Reading a nanobody interface on a DUF2513 domain, one change at a time

How does a binder settle on a surface that is greasy and charged at once? Here a helix offers oily side chains, with acidic and basic ones set among them, and a neighbouring loop adds acids, an aromatic ring and exposed backbone. A binder must cover the oil without stranding the charges. The target is a DUF2513 domain-containing protein from Chloroflexota, and the binder is a nanobody. Structures and outcomes here are all computed, not measured, so take every statement about binding as a prediction.

Target sequence: MKRYMALILEILRFTERQCGDEHMIQPPEIDGYTPRQVHYHVGLCGEAGYLHVQASSKRGEFFIQSLTWQGHEELDKHRNGARS
Starting nanobody sequence: QVQLVESGGGLVQPGGSLRLSCAASGSTSDLYLRGWYRQAPGKQRELVAHIFVNGETNYADSVKGRFTISRDNAKNTVYLQMNSLKPEDTAVYYCNERELGLPRSIGGLPSEDQSWGQGTQVTVSS

In silico complex, binder last:
Amino acid sequence: MKRYMALILEILRFTERQCGDEHMIQPPEIDGYTPRQVHYHVGLCGEAGYLHVQASSKRGEFFIQSLTWQGHEELDKHRNGARS
Amino acid sequence: QVQLVESGGGLVQPGGSLRLSCAASGSTSDLYLRGWYRQAPGKQRELVAHIFVNGETNYADSVKGRFTISRDNAKNTVYLQMNSLKPEDTAVYYCNERELGLPRSIGGLPSEDQSWGQGTQVTVSS
Repeated sequence: MKRYMALILEILRFTERQCGDEHMIQPPEIDGYTPRQVHYHVGLCGEAGYLHVQASSKRGEFFIQSLTWQGHEELDKHRNGARS
Repeated sequence: QVQLVESGGGLVQPGGSLRLSCAASGSTSDLYLRGWYRQAPGKQRELVAHIFVNGETNYADSVKGRFTISRDNAKNTVYLQMNSLKPEDTAVYYCNERELGLPRSIGGLPSEDQSWGQGTQVTVSS
């Protein structure tokens, strides 16, 4: 399954928007990607150290716990767009 | 808020080409993506293509290999090059910009956290 960096950024920013008391966050639905692609990328975020994740009882599915320091840094690399 | 102005639509024969432009003005506070959606009569809006702030692109299966989305950061403009046009590509094409990480899909949701252009008609007919 192909890695899309855009999907990584969607998942990280989604997690950053969550209010701080949640620790079993359902991965989002994202236009242009299947639920399998989204869960695969949540797993990659865990492997990369960008998120704390929890594997579900269903194979290849994850819940999101929190954004790590490294996940914040990865998001911040992309915030310097020409208009922002 | 971001304001979006589309141009480049029109009438074209099957097999023809069009290039759509979407110029943006105003400001956003965060990471964003720009995309093209289309709506045929009696159907819901569907994603055609989007381009992320890092330049990565994604396309609907129905347009892969025929359409190309691109961006000119200096002009704050996104383009959709549409080649090998078919009658089923007939629709109103809308430019969209939204912030990353929103929890719901765009197609059936309130548009308070996103910006839409007014649309440009593309008609592919003999």

Residues are numbered straight along each chain, not by an antibody scheme. In the starting model, the nanobody's Phe52 and Leu100 cover the target's helix around Ala6 and Leu9. Its Arg98 pairs with the target's Glu10, its Glu99 with the target's Arg17, and its Asp30 with the target's Arg13 and Arg79. The side chains of Glu56 and Asn58 hydrogen-bond to target backbone. This is the first reference; each design below is compared with the best so far.

1. Q: Is binding gained or reduced with p.Arg34Leu, in CDR1?
A: Reduced, by prediction, and the reference stays. Arg34 has no steady contact with the target, yet with leucine the model loses its confident placement of the nanobody. The contacts don't explain this. Swapping a charged residue for an oily one may disturb the nanobody itself, but that is only an inference.

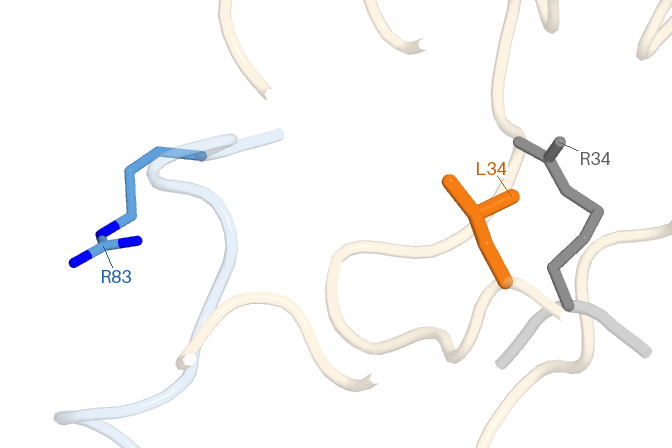
Close-up of p.Arg34Leu, with the old side chain in gray, the new one in orange and the target's Arg83 in blue. These views use one predicted model apiece and draw its polar contacts as dashes; some don't hold up in repeat predictions, and the text doesn't count them.

2. Q: Three changes together: p.Asp30Trp + p.Gly101Tyr + p.Pro103Trp. Good idea or bad idea for binding?
A: Bad idea; predicted binding drops a long way, and the reference stands. Asp30 had salt bridges to the target's Arg13 and Arg79, Gly101 a backbone hydrogen bond to Glu10, and Pro103 a packing contact with Phe14. None can be relied on in the new model, which finds no trustworthy pose. Three bulky aromatics arrive at once, so crowding is a fair suspicion, but nothing shows which one matters most.

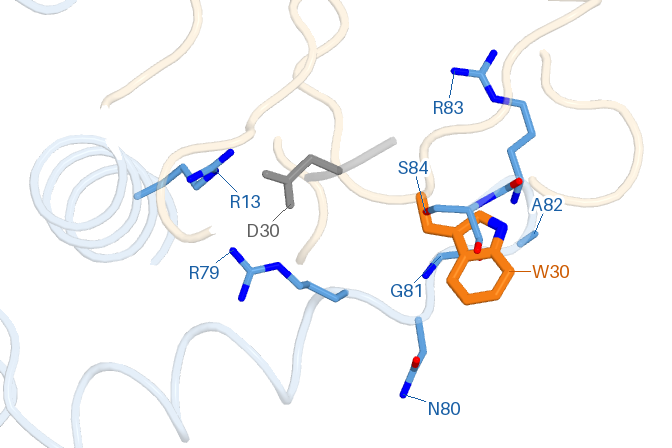
Close-up of p.Asp30Trp laid onto the earlier design's pose, near the target's Arg13, Arg79 and Asn80.

3. Q: Is the p.Asn58Trp + p.Glu99Tyr + p.Gly101Thr variant predicted to be the better binder?
A: No, predicted far worse, so the reference is kept. Asn58, in CDR2, hydrogen-bonds to the backbone of the target's Gly32 and packs against Tyr33. In CDR3, Glu99 pairs with Arg17, and Gly101 uses its own backbone to reach Glu10. The new model places none of this with confidence. Tyrosine has no negative charge to offer Arg17, a likely part of the loss, though the three changes aren't separated.

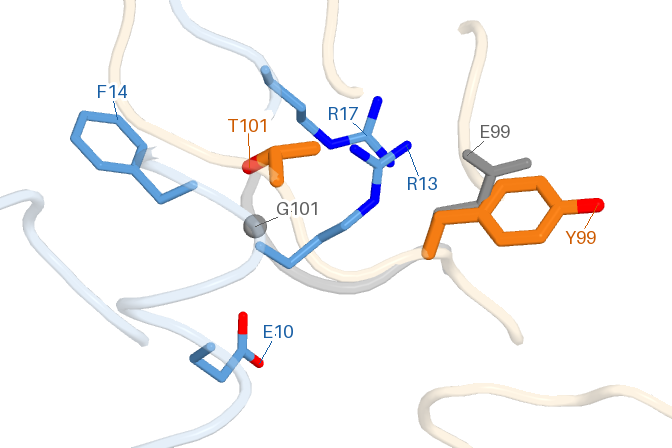
Close-up of p.Glu99Tyr and p.Gly101Thr laid onto the earlier pose, with the target's Glu10, Arg13, Phe14 and Arg17.

4. Q: Is binding gained or reduced with p.Asn54Gly + p.Arg98Val + p.Arg104Pro?
A: Reduced, and by a large predicted margin; the reference remains. Asn54 only grazes the target's Met5, Ala6, Leu9 and His78, and Arg104 only grazes Glu29. Arg98 does more, with its salt bridge to Glu10. The variant has no dependable pose. Valine cannot pair with an acid, so Arg98 is a natural suspect, but not a proven one.

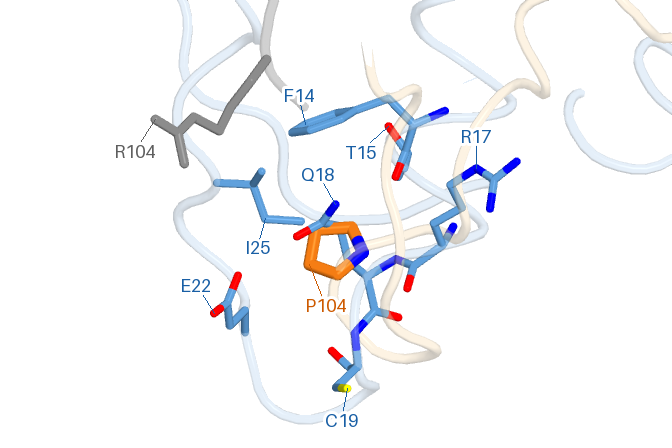
Close-up of p.Arg104Pro laid onto the earlier pose, with nearby target residues including Phe14, Arg17 and Glu22.

5. Q: Now p.Thr28Leu + p.Thr57Ser + p.Leu102Ile: good idea or bad idea for binding?
A: Good idea; predicted affinity rises, and all three changes carry forward into a new reference. At the changed positions little improves: Leu28 loses a faint touch on the target's Ser84, Ser57 gains one on Tyr4, and Ile102 sits more loosely against Arg17 than leucine did. Elsewhere, the nanobody's Leu47 now packs on Asp31 and Glu99 adds a salt bridge to Arg13, while Asp30 loses its bridge to Arg79, Glu56 its packing on Ala6 and Leu100 its packing on Arg13. The extra charge pairing may help, but no single change can claim the gain.

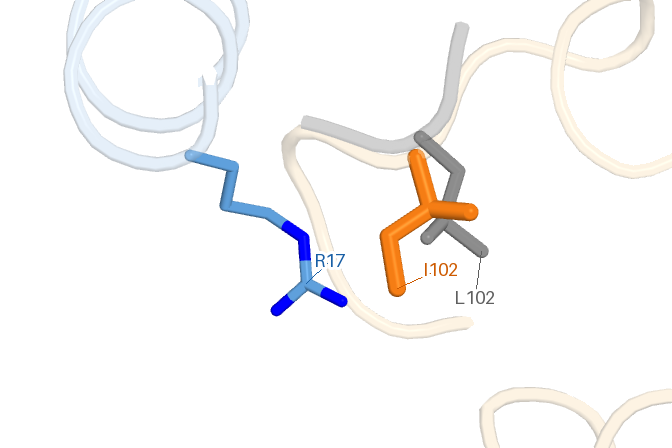
Close-up of p.Leu102Ile beside the target's Arg17.

6. Q: Is the p.Phe52Val + p.Arg98Lys + p.Leu100Arg variant predicted to be the better binder here?
A: No, predicted far worse; the reference holds. Phe52 packs on the target's Ala6 and Leu9, Leu100 on Leu9 and Glu10, and Arg98 pairs with Glu10. With all three replaced, the model can't settle the complex. Valine covers less oily surface than phenylalanine, and arginine brings a charge to a spot where leucine met Leu9. Either could hurt, and the design can't say which does.

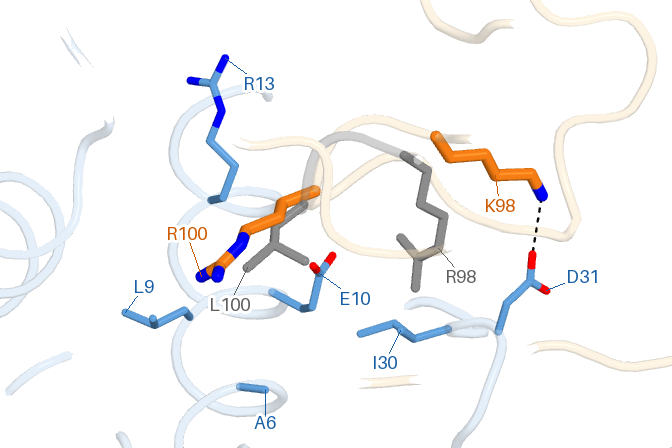
Close-up of p.Arg98Lys and p.Leu100Arg, with the target's Ala6, Leu9, Glu10 and Arg13.

7. Q: Is binding gained or reduced with p.Asp113Tyr, late in CDR3?
A: Reduced, and strongly, by prediction, so the change is not kept. Neither aspartate nor tyrosine steadily touches the target here, yet the whole pose shifts. Leu47 leaves Asp31, and His50 loses both its hydrogen bond and its packing with Tyr33. In exchange, Asp30 regains Arg79 and makes a backbone-to-backbone hydrogen bond with Asn80, where Val53 also packs. A large ring replacing a small acid may reshape the loop, acting at a distance.

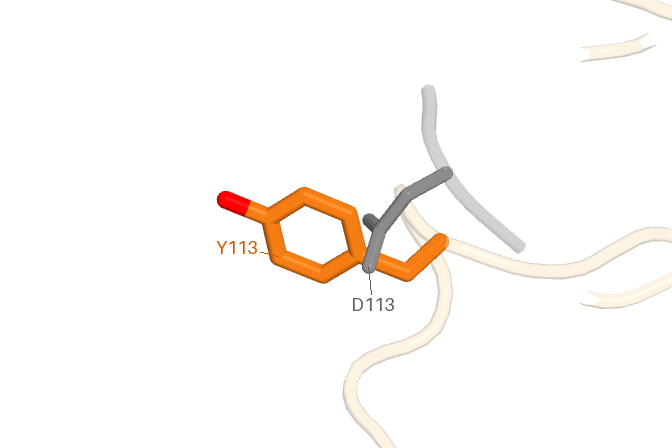
Close-up of p.Asp113Tyr, with no target residue near enough to be drawn.

8. Q: Consider p.Ser57Thr + p.Gly101Ser + p.Arg104Lys, the first of which restores the starting residue. Good idea or bad idea?
A: Bad idea; predicted binding falls far, and the reference is unchanged. Ser57 brushes the target's Tyr4, Arg104 brushes Glu29 and Asp31, and Gly101 makes its backbone hydrogen bond to Glu10. The variant yields no reliable pose. Lysine keeps arginine's positive charge, so lost charge is not the answer; even a small side chain at 101 might crowd the loop, but the trio leaves that open.

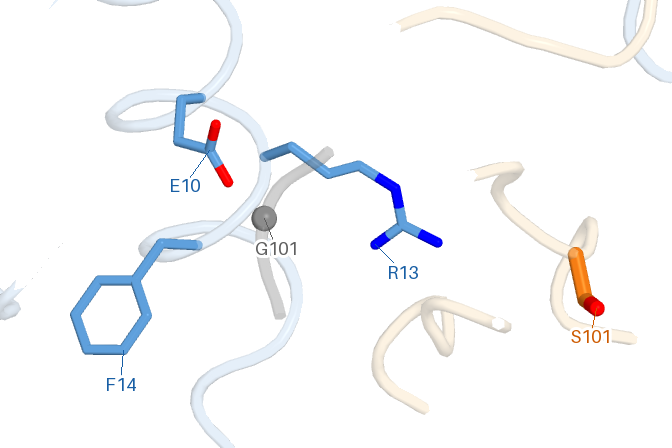
Close-up of p.Gly101Ser laid onto the earlier pose, with the target's Glu10, Arg13 and Phe14.

9. Q: Is the p.Asn58Ala variant, a single change, predicted to bind better?
A: No, predicted worse, and asparagine stays in the reference. Its side chain hydrogen-bonds to the backbone of the target's Gly32 and packs on Tyr33. Alanine keeps only a light touch on Tyr33, although Leu100 picks up packing on Arg13. The likely reason is simple: alanine's side chain cannot hydrogen-bond.

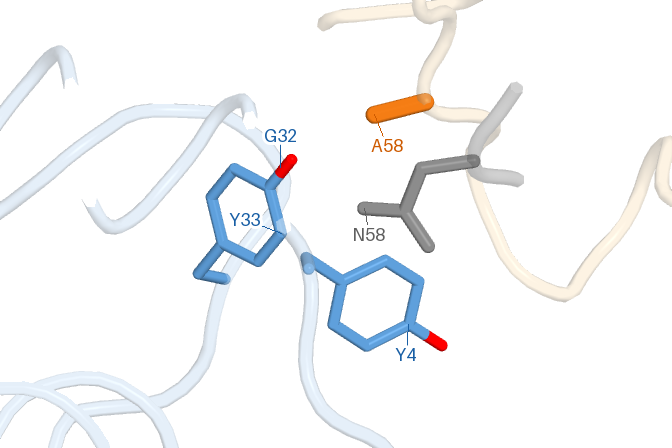
Close-up of p.Asn58Ala, with the target's Tyr4, Gly32 and Tyr33.

10. Q: Is binding gained or reduced with p.Asp30Thr + p.Phe52Ala + p.Arg104Tyr?
A: Reduced, in the prediction, and the reference stands. Tyr104 does well on paper, with a backbone-to-backbone hydrogen bond to the target's Glu29 and packing on Asp31. Thr30, like Asp30 before it, makes only light contacts. Ala52, though, merely touches Ala6 where Phe52 packed on Ala6 and Leu9. Elsewhere Leu100 gains Arg13, while Asn58 stops packing on Tyr33 and Glu99 loses its bridge to Arg13. The smaller side chain at 52 probably leaves oily surface uncovered, though its share of the loss is unknown.

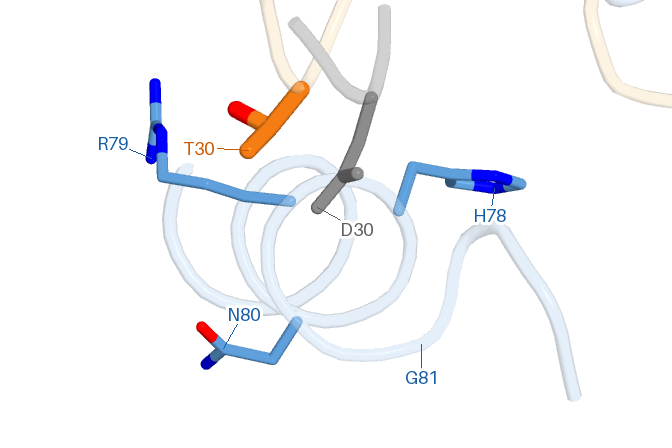
Close-up of p.Asp30Thr, with the target's His78, Arg79, Asn80 and Gly81.

11. Q: Back to position 58, with p.Asn58Asp: good idea or bad idea for binding?
A: Bad idea; predicted binding drops sharply, and asparagine is retained. The two side chains are nearly the same size, yet the model no longer trusts any placement, so the contacts with Gly32 and Tyr33 can't be counted on. Aspartate adds a negative charge next to a loop that already carries the target's Asp31, which may be why it fares worse than neutral alanine.

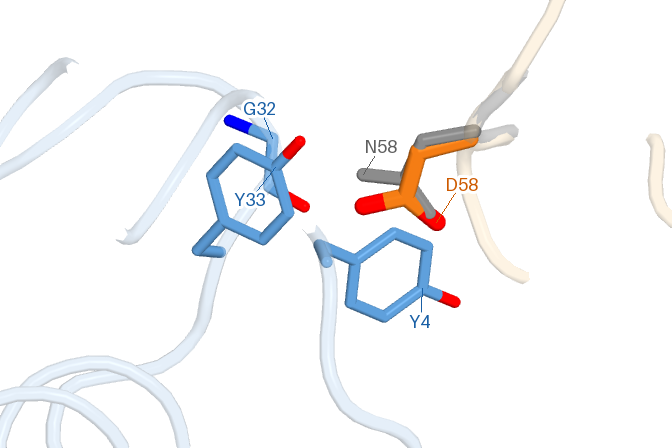
Close-up of p.Asn58Asp laid onto the earlier pose, with the target's Tyr4, Gly32 and Tyr33.

12. Q: Is the p.Glu56Ser variant predicted to be the better binder?
A: No, predicted far worse, so Glu56 remains. This CDR2 side chain packs on the target's Tyr4 and Met5 and hydrogen-bonds to the backbone of Met5 and Ala6. With serine, no confident arrangement survives. Serine is polar too, but much shorter, and probably cannot do both jobs.

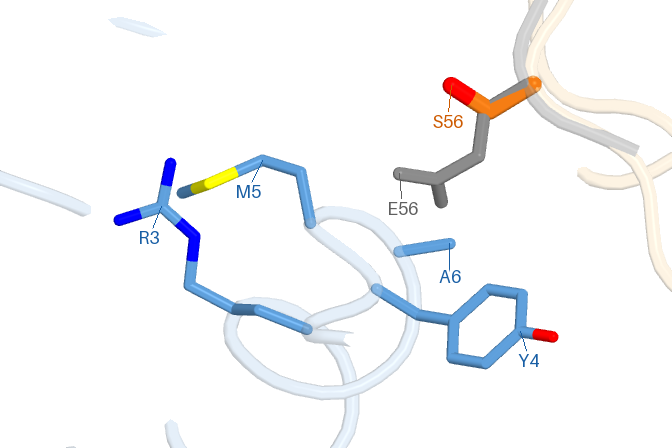
Close-up of p.Glu56Ser laid onto the earlier pose, with the target's Arg3, Tyr4, Met5 and Ala6.

13. Q: Is binding gained or reduced with p.Glu99Tyr on its own?
A: Reduced, and by a wide predicted margin; Glu99 stays. In the reference it pairs with two target arginines, Arg13 and Arg17. Tyrosine is neutral and can form neither salt bridge, which plausibly explains why the model loses its firm pose.

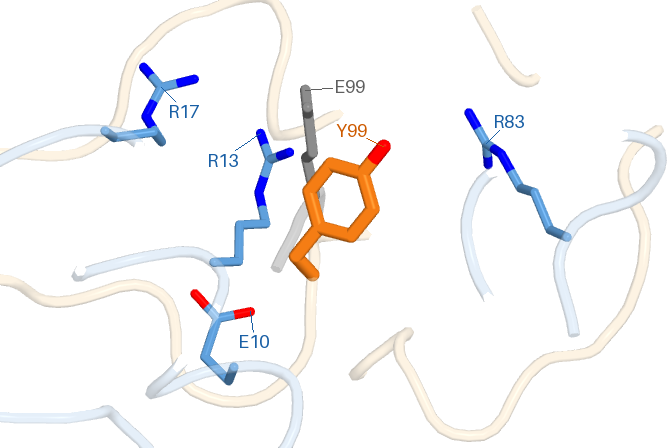
Close-up of p.Glu99Tyr, with the target's Glu10, Arg13, Arg17 and Arg83.

14. Q: Take p.Asp30Gly + p.Leu33Ile + p.Asp113Tyr, the last seen earlier by itself. Good idea or bad idea?
A: Good idea; predicted affinity rises, and all three enter the new reference. The contacts hardly show why. Gly30 lightly touches the target's Leu9, His78 and Gly81, Ile33 touches Ala6 but no longer Glu10, and Tyr113 grazes Arg17. Glu99 even loses its bridge to Arg13. Tyr113 alone was predicted to be very costly, so its effect seems to depend on its surroundings; which partner matters is unresolved.

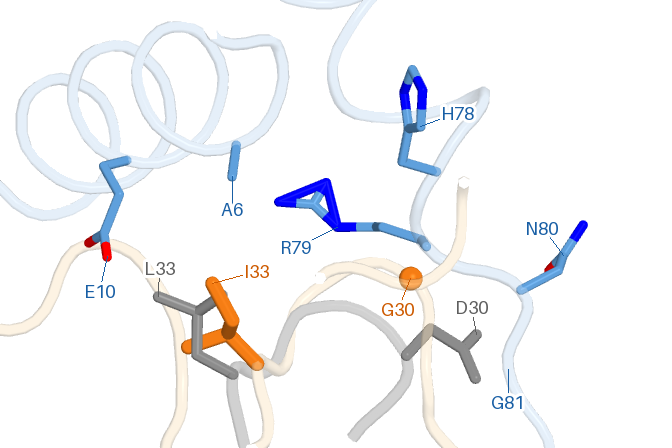
Close-up of p.Asp30Gly and p.Leu33Ile, with the target's Ala6, Glu10, His78 and Arg79.

15. Q: Is the p.Ser29Pro + p.Tyr32Lys + p.His50Tyr variant predicted to be the better binder?
A: No, predicted far worse, and the reference is kept. Ser29 and Tyr32 give up light touches on the target's Arg83, and Ser29 one on Gly81. Tyr50 keeps histidine's hydrogen bond and packing with Tyr33 and adds packing on Ala6, while Glu99 recovers Arg13. The pose shifts all the same. These contacts don't account for so large a loss.

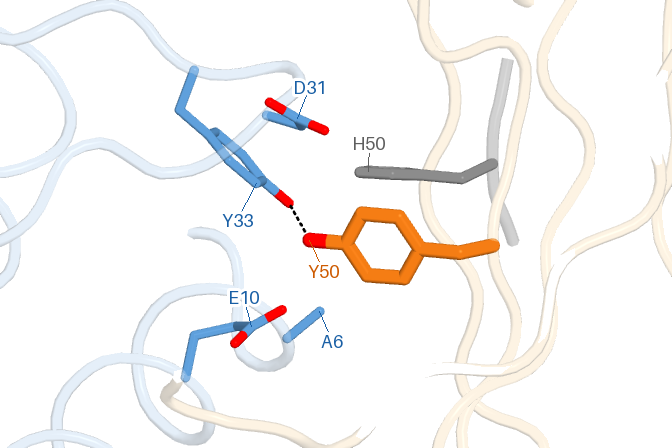
Close-up of p.His50Tyr, with the target's Ala6, Glu10, Asp31 and Tyr33.

16. Q: Is binding gained or reduced with p.Ser29Asn + p.Tyr32Trp + p.Arg98Lys?
A: Reduced, heavily, by prediction; nothing carries forward. Ser29 and Tyr32 touch the target only lightly, around Gly81 and Arg83, while Arg98 holds its salt bridge to Glu10. The new model gives no dependable pose. Lysine is also positive, so charge alone doesn't explain the result, and the three changes stay entangled.

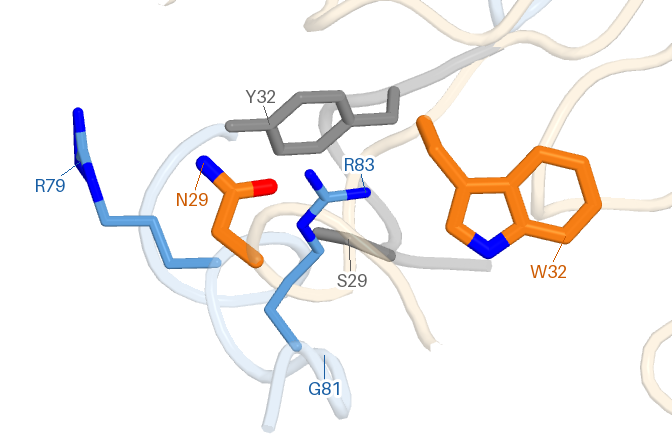
Close-up of p.Ser29Asn and p.Tyr32Trp laid onto the earlier pose, with the target's Arg79, Gly81 and Arg83.

17. Q: And p.Gln114Gly, a single change beside Tyr113: good idea or bad idea for binding?
A: Good idea; predicted affinity rises, and Gly114 joins the reference. Neither residue steadily touches the target. Asn58 even stops packing on Tyr33, and Arg104 on Glu29. The contacts don't explain the gain; glycine's flexibility may let the loop sit more easily, but that is a guess.

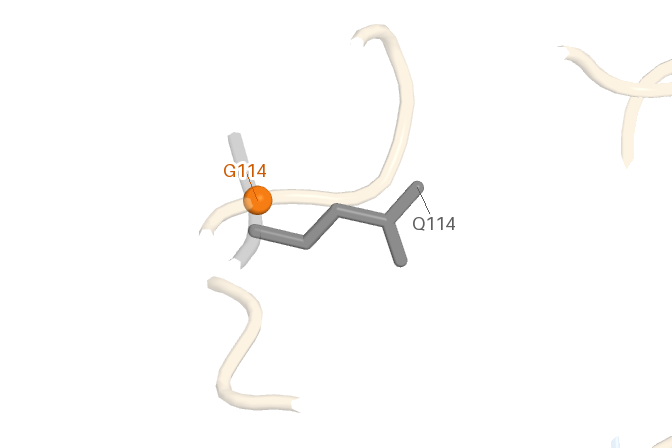
Close-up of p.Gln114Gly, with no target residue near enough to be drawn.

18. Q: Is the p.Gly30Ser + p.Asn58Ala + p.Leu100Pro variant predicted to be the better binder?
A: No, predicted far worse, and the reference stands. Gly30 only brushes the target's His78 and Arg79. Asn58 packs on Tyr4 and hydrogen-bonds to the backbone of Gly32, and Leu100 packs on Leu9 and Glu10 while its backbone hydrogen-bonds to Arg17. No confident pose remains. Proline's rigid ring may upset the CDR3 loop, and alanine at 58 was already predicted to cost binding alone, but the shares can't be divided.

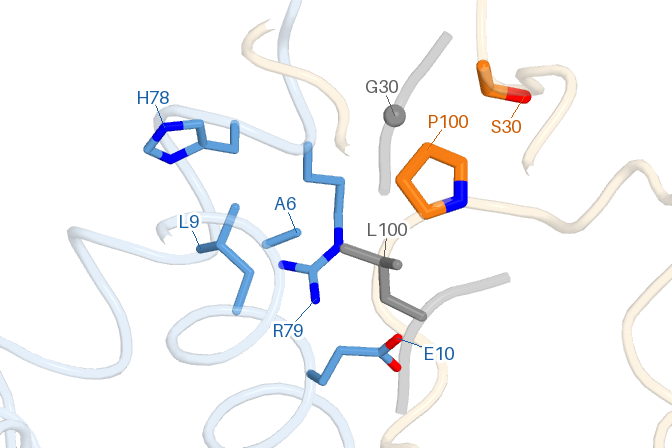
Close-up of p.Gly30Ser and p.Leu100Pro laid onto the earlier pose, with the target's Ala6, Leu9, Glu10 and His78.

The best design is therefore the reference left by p.Gln114Gly. It carries p.Thr28Leu, p.Asp30Gly, p.Leu33Ile, p.Thr57Ser, p.Leu102Ile, p.Asp113Tyr and p.Gln114Gly, and is predicted to bind far better than the start.

Final nanobody sequence: QVQLVESGGGLVQPGGSLRLSCAASGSLSGLYIRGWYRQAPGKQRELVAHIFVNGESNYADSVKGRFTISRDNAKNTVYLQMNSLKPEDTAVYYCNERELGIPRSIGGLPSEYGSWGQGTQVTVSS

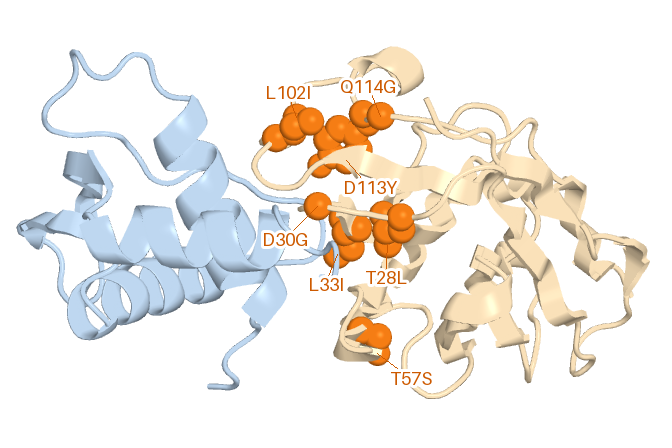
The whole final complex, with the target in pale blue, the nanobody in pale orange and the side chains that differ from the start as orange spheres.

So what does this target want from a binder? The predictions speak most clearly where one change was tried alone. They favor an acid at 99, facing the target's Arg13 and Arg17; a long acidic side chain at 56, reaching the backbone of Met5 and Ala6; and a neutral, hydrogen-bonding asparagine at 58, beside Gly32. There, avoid losing the charge at 99, shortening 56, or putting an acid at 58.

Other lessons are softer, because the changes came in groups. The models favor oily side chains at 52 and 100 over the helix near Leu9, arginine at 98 facing Glu10, and glycine at 101, where every larger residue tried was in a losing group. Arg104, which in the final model pairs with Glu29 and Asp31, also looks worth keeping.

Finally, respect what doesn't touch. Positions 34, 113 and 114 make little or no contact with the target, yet changes there move the predictions, and tyrosine at 113 goes from harmful alone to acceptable in company. A change far from the interface still deserves testing in its current background.